User: The target is holo-[acyl-carrier-protein] synthase from Lachnoclostridium phytofermentans.

Target sequence: MIFGIGTDMIEINRVVKACERKTFLTKIYTEQEQKLLLSDIRKAASNFAVKEAVVKMFGTGFRAIAPNEIEVLRDNLGKPYVNLYGNAEILAKEHNVERIHVSITNTKELVSAYVIGEIIRE

Starting binder: NNGGISDEQRRRNEREAAELIARMERLVEKGDPRDMDELLDLAILARGLSESLAAKDRVLELVLDDDQ

Predicted complex (target, then binder):
């Protein structure tokens, strides 16, 4: 059963510029995400869009959840996936969201992220 | 609810985002570099609440204009 859907769109260049600030990097991205950014800084924009889409799906914003509690990585085939930690993990459990599906697409200038939260039962 | 947010919650989120942006604007006007951490915290909150592309773009603009 679908719990909900979240989407976000953001200008890639603005996020890349914001990443010039060390404090922005450490507030938004996990250490593993920061390793991804060393090889491709444009993934900062896609990962940030996914984090925003997740909190829009929950409707909470980042008030109780820090952005680095929503980790966005790529598997061996390059497919995006999400790990939840801390309060983000707790919130997902409270809503019985057992799986989050992610899709990312972009142009040269914009990235869009889509997430679907799935409840296994009911 | 089945996992979406109500229209009222959406409107509340947009009002809160607007208030956060107004706070960011006051911090930028004051121009105190010690406020950067607060500015970033407000930006994160505001972007997470708003669905308006214009509002979200304004949030990033304010963070980028902090070269004091």
């Amino acid at each position: 059963m679908i719990f909900g859907i979240g989407t976000d769109m953001i200008e890639i260049n603005r996020v890349v510029k914001a990443c010039e600030r060390k404090t922005f990097l450490t507030k938004i991205y996990t250490e593993q995400e920061q390793k991804l950014l060393l090889s491709d800084i444009r993934k900062a924009a896609s990962n940030f869009a996914v984090k925003e889409a997740v909190v829009k799906m929950f409707g909470t914003g980042f008030r109780a959840i820090a952005p680095n509690e929503i980790e966005v990585l790529r598997d061996n085939l390059g497919k995006p996936y999400v790990n939840l930690y801390g309060n983000a993990e707790i919130l997902a459990k409270e809503h019985n969201v057992e799986r989050i599906h992610v899709s990312i697409t972009n142009t040269k200038e914009l990235v869009s992220a889509y997430v679907i939260g799935e409840i296994i039962r009911e | 609810n089945n996992g979406g947010i109500s229209d009222e919650q959406r409107r509340r989120n947009e009002r809160e985002a607007a208030e956060l942006i107004a706070r960011m604007e006051r911090l930028v006007e004051k121009g105190d570099p010690r406020d950067m951490d607060e500015l970033l915290d407000l930006a994160i909150l505001a972007r997470g609440l708003s669905e308006s592309l214009a509002a979200k773009d304004r949030v990033l603009e304010l963070v980028l204009d902090d070269d004091q």

Model: All structures and binding outcomes here are predicted from modelled complexes, not measured.

User: What do the binder mutations L40A and L60I do?

Model: They give a poorer predicted binder. Originally, L40 in helix 2 rests against target T23, F24 and K27, and L60 in helix 3 against target I10 and R14. The candidate cannot be placed reliably, perhaps because nonpolar packing suffers, though neither mutation is isolated. The start remains the working design.

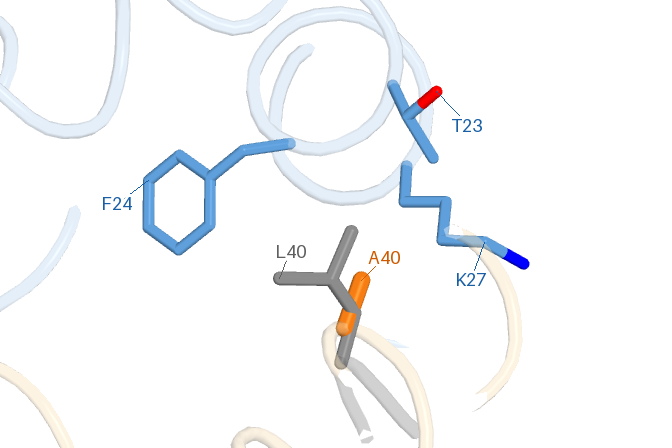
L40A beside target T23, F24 and K27, with the old side chain gray, the new orange and target residues blue. The close-ups each come from a single predicted structure, whose polar contacts are dashed; the discussion ignores those that don't recur across predictions.

User: What about N2I and G4L?

Model: The ranking hardly moves, so neither stays. In the binder's opening loop, position 2 only grazes the target either way, while L4 gains packing against target F3 and H95 without evident benefit.

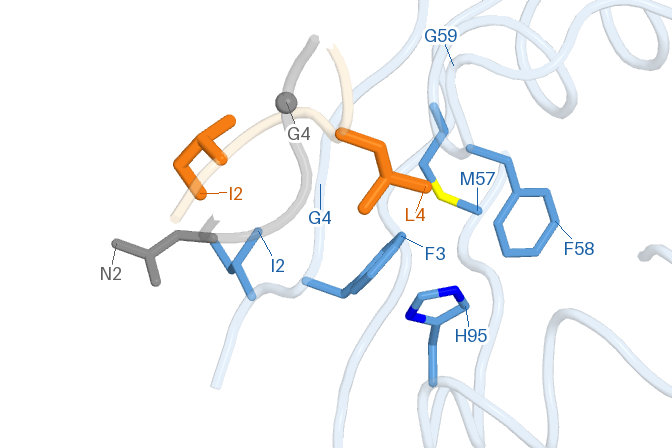
G4L and N2I near target F3 and H95, with the old binder overlaid on the new pose.

User: And E61R with D66A?

Model: The modelled interaction gets far stronger, and both enter the working design. In helix 3, R61 lies against target R14, which E61 only brushed, despite their like charges. Loop residue 66 gives up its salt bridge to target R21, while binder K56 gains one to target E52. These mixed changes do not readily explain so large a gain.

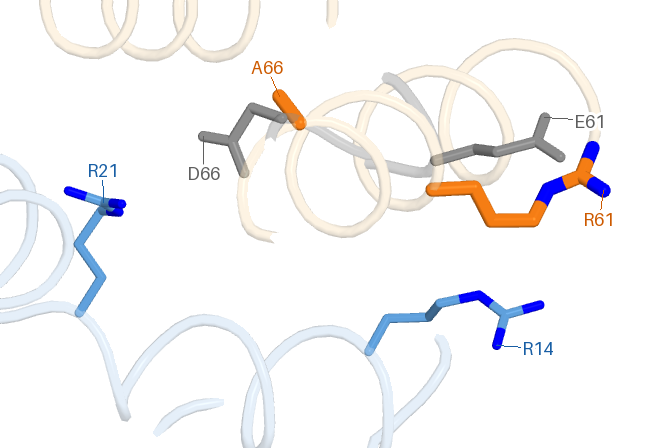
E61R and D66A with target R14 and R21.

User: How do M36H and R47L fare?

Model: This candidate ranks far worse and is dropped. In helix 2, H36 keeps methionine's contact with target R21 and adds a hydrogen bond. L47 still touches target F48, but loses arginine's packing on target I10 and salt bridge to target E52. Either mutation could be responsible.

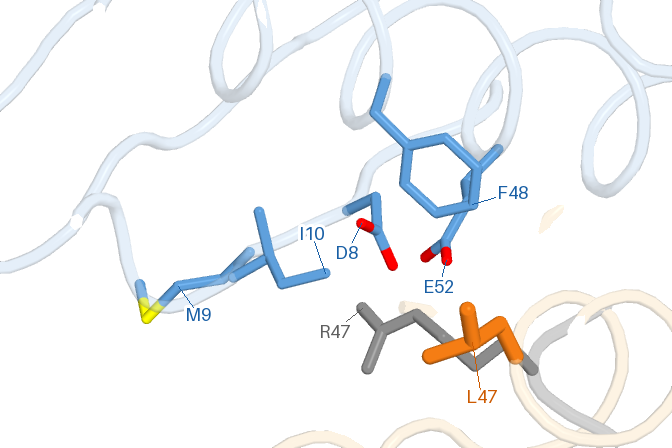
R47L among target I10, F48 and E52.

User: What if R47L comes with D67P?

Model: The modelled interaction is essentially unchanged, and the working design stands. L47 sheds the same contacts, binder L53 again picks up target I10 and L110, and loop residue 67 trades its salt bridge with target R21 for a backbone hydrogen bond. This suggests M36H caused the previous drop, unless D67P compensates here.

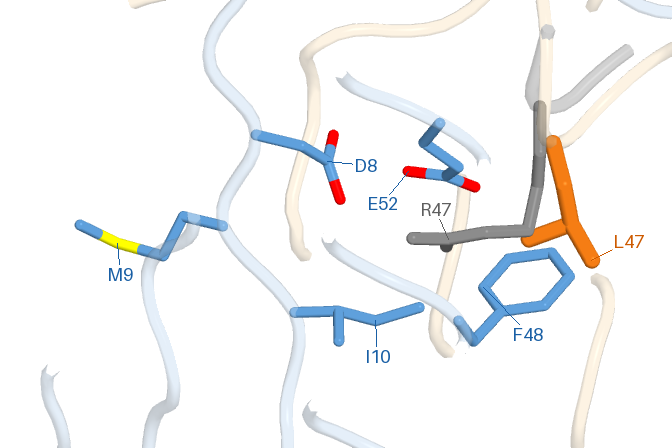
R47L with target D8, M9, I10, F48 and E52.

User: And L40V, R47L and D57N together?

Model: They make a better predicted binder, and all carry forward. V40 retains leucine's partners, and L47 again rests on target F48. In helix 3, D57 formed a salt bridge with target R14 but sat near the negative target E11; neutral N57 packs against both. Relieving that repulsion may help, although its share is not isolated.

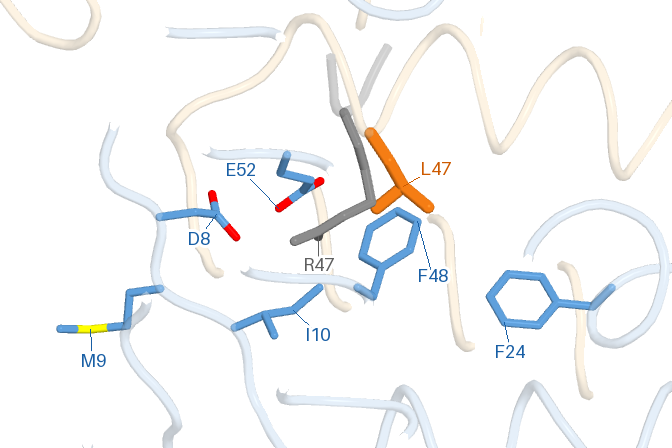
R47L near target I10, F24, F48 and E52.

User: What comes of N2D and L47H?

Model: The modelled interaction gets weaker, so neither is kept. Binder position 2 has no lasting contact before or after. H47 reaches beyond target F48 to I10 and E52, hydrogen bonding to the latter, but binder K56 loses its bond to the target M9 backbone and binder L60 leaves target I10. Histidine may gain contacts at its neighbours' expense.

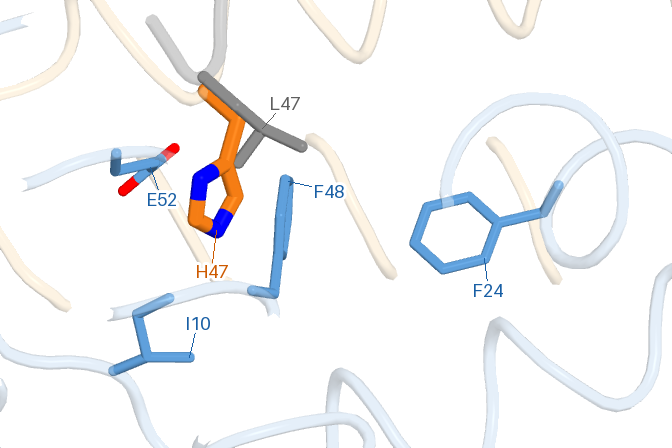
L47H beside target I10, F48 and E52.

User: How about D37E, I44V and R61P?

Model: The candidate ranks worse and is set aside. In helix 2, E37 adds a salt bridge to target K27, while the shorter V44 loses that residue but keeps target I28, F62 and P67. P61 removes a like charge beside target R14, yet proline may disturb helix 3. The effects cannot be separated.

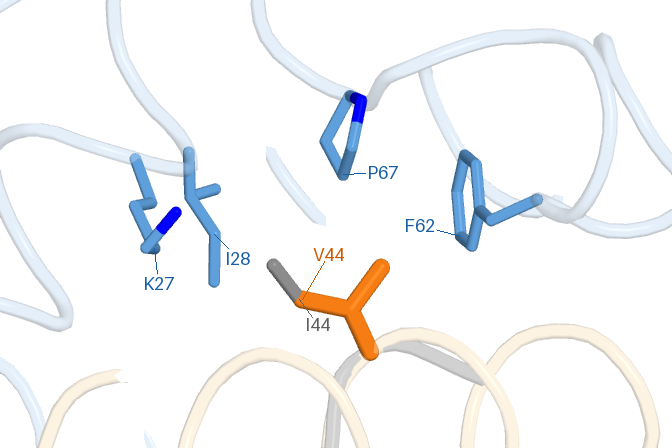
I44V with target K27, I28, F62 and P67.

User: What do E16Q and L60R do?

Model: They yield a far poorer predicted binder, which is discarded. In the working design, E16 in helix 1 pairs with target R63, and L60 nestles among target I10, R14, V15 and F24. The candidate has no dependable binding pose. Arginine plausibly suits that largely nonpolar patch badly, especially beside target R14.

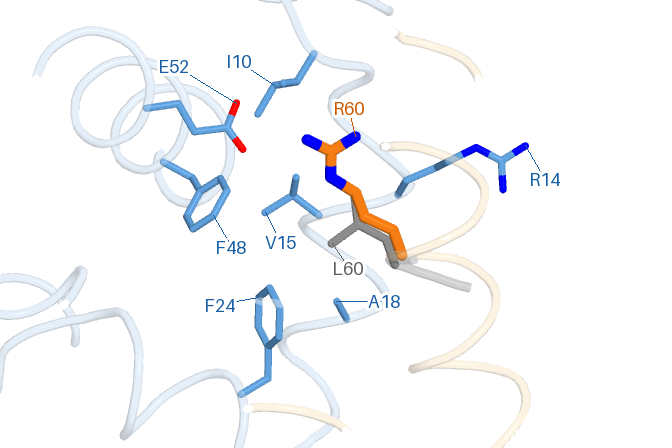
L60R among target I10, R14, V15 and F24.

User: And L53F with K56Y?

Model: The modelled interaction becomes far weaker, and neither helix 3 mutation stays. F53 keeps leucine's contacts with target I10 and L110 and adds target M9. Y56 replaces lysine's salt bridges to target D8 and E52 with hydrogen bonds and loses the bond to the target M9 backbone. That acidic pair probably prefers a positive partner, though phenylalanine's bulk may also matter.

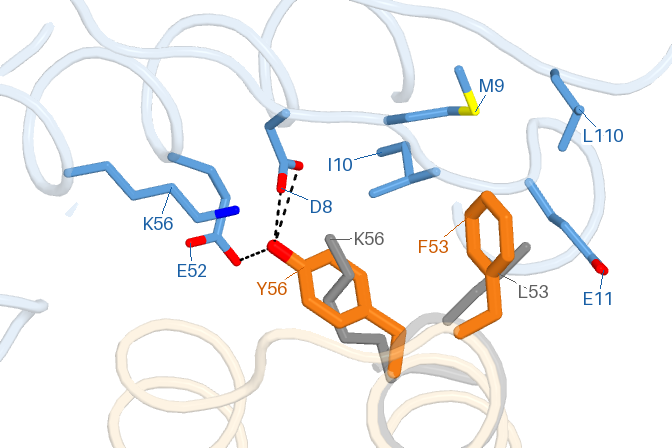
K56Y and L53F with target D8, M9, I10, E52 and L110.

User: What about N2Q, G48S and L60R?

Model: This candidate ranks far worse and is left behind. No reliable complex emerges. Beforehand, binder N2 has no stable partner and G48 in helix 2 only skims the target, whereas L60 is well packed. Since both L60R candidates fare alike, that mutation is the likeliest cause.

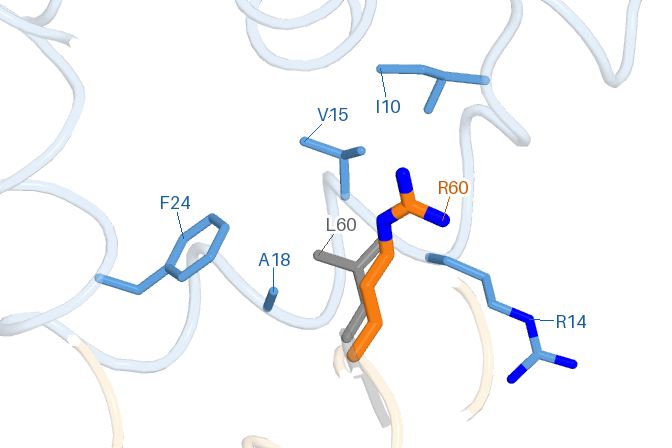
L60R near target I10, R14, V15, A18 and F24.

User: How do E16K, R61L and D67S compare?

Model: They rank about level with the working design, which stays. K16 loses the salt bridge to target R63, L61 swaps a like charge near target R14 for packing, and S67 loses a faint contact with target R21. The bridge may be dispensable, or gains and losses may cancel.

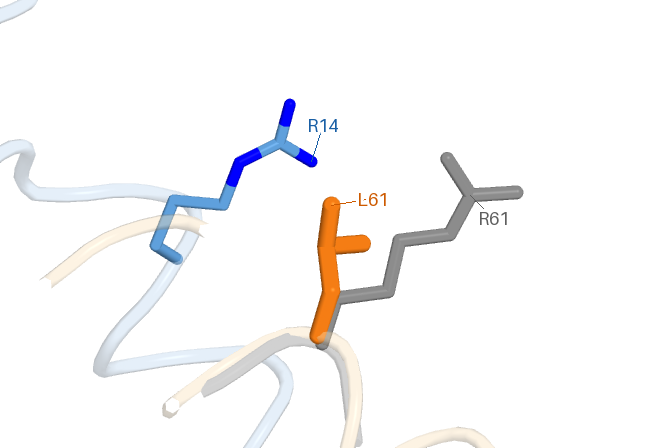
R61L beside target R14.

User: And R61D with L64I?

Model: The modelled interaction gets stronger, and both join the working design. D61 turns the like-charge pairing with target R14 into a salt bridge. Further along helix 3, I64 keeps leucine's packing on target K17 and backbone hydrogen bond to target R21, and adds target R14 and A18. Matched charge and closer packing could both contribute.

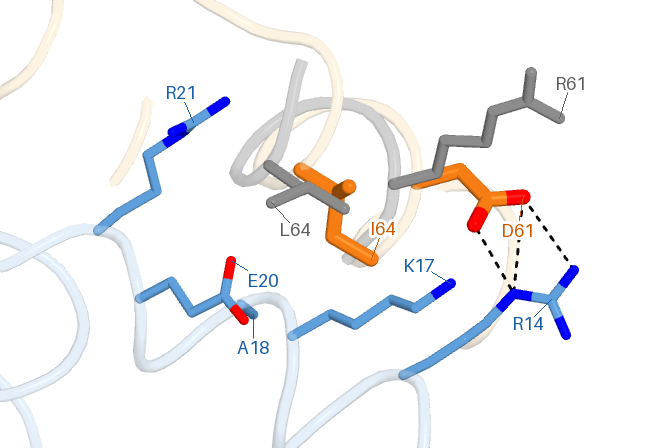
L64I and R61D with target R14, K17, A18 and R21.

User: What happens with G48M and A66L?

Model: Predicted binding holds steady, so neither is adopted. Both positions previously made only glancing contacts. Now M48 reaches target V55 and L66 makes a backbone hydrogen bond to target R21. However, binder E16 and L45 lose target R63, and binder I44 loses target F62, possibly offsetting the gains.

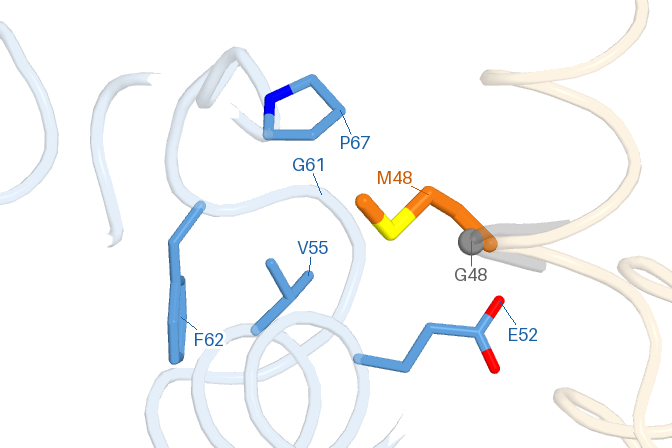
G48M near target E52, V55 and F62.

User: How about M36F and N57P?

Model: The result is a poorer predicted binder, which is not kept. F36 leans on target R21 and T23, which methionine scarcely reached. P57 still touches target R14 but loses asparagine's hydrogen bond to target E11, and binder L53 loses target I10 and L110. Proline may distort helix 3, though F36 could share the blame.

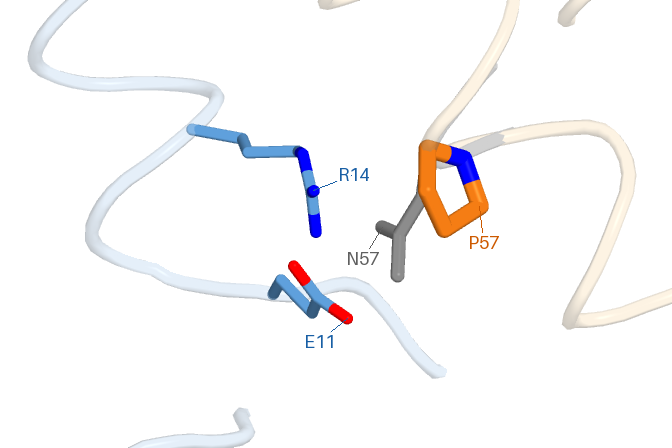
N57P beside target E11 and R14.

User: And D37A, D61E and I64E?

Model: The candidate ranks worse, leaving the working design unchanged. A37 largely withdraws from target K27, and E61 loses aspartate's salt bridge to target R14. E64 forms its own bridge there but gives up packing on target A18. Moving the bridge apparently does not cover these losses.

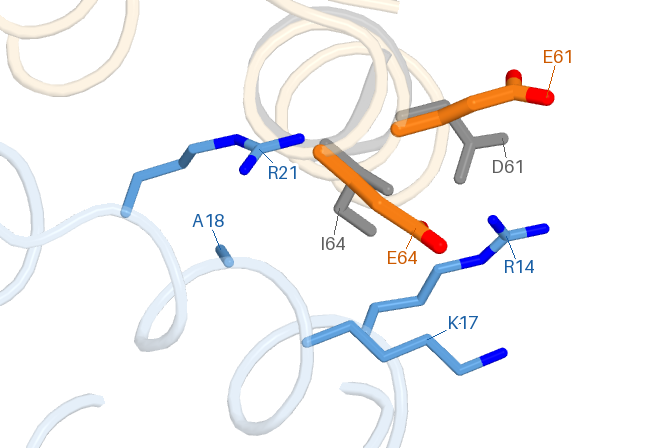
I64E and D61E with target R14, K17, A18 and R21.

User: Which design ranks best overall, and what does this target want?

Model: The best carries L40V, R47L, D57N, E61D, L64I and D66A relative to the start, and is a far better predicted binder.

Its sequence: NNGGISDEQRRRNEREAAELIARMERLVEKGDPRDMDELVDLAILALGLSESLAAKNRVLDLVIDADQ

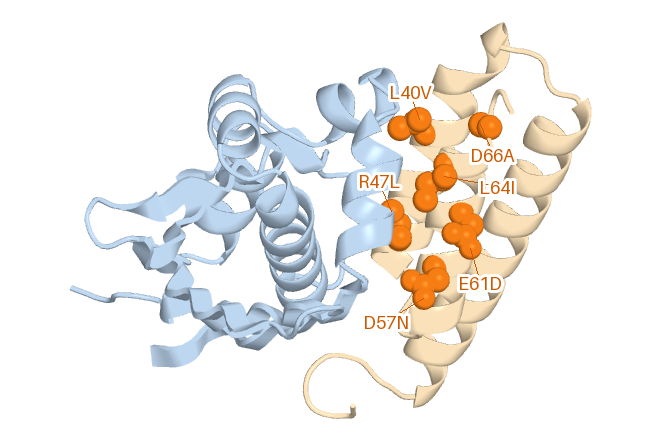
The whole final complex, with the target pale blue, the binder pale orange and side chains that differ from the start as orange spheres.

The predictions favor an interface carried by binder helices 2 and 3, although grouped mutations leave individual preferences inferred. Aliphatic side chains suit the packing sites: V40 against target F24, I44 against target I28 and F62, L47 against target F48, L53 and L60 against target I10, and I64 against target K17 and A18.

Around these, they favor a positive residue at 56 for target D8 and E52, a neutral polar one at 57 beside target E11, and aspartate at 61 for target R14. They weigh against arginine at 60, aromatics at 53 and 56 together, alanine at 40 combined with isoleucine at 60, histidine at 36 or 47, and proline within helix 3.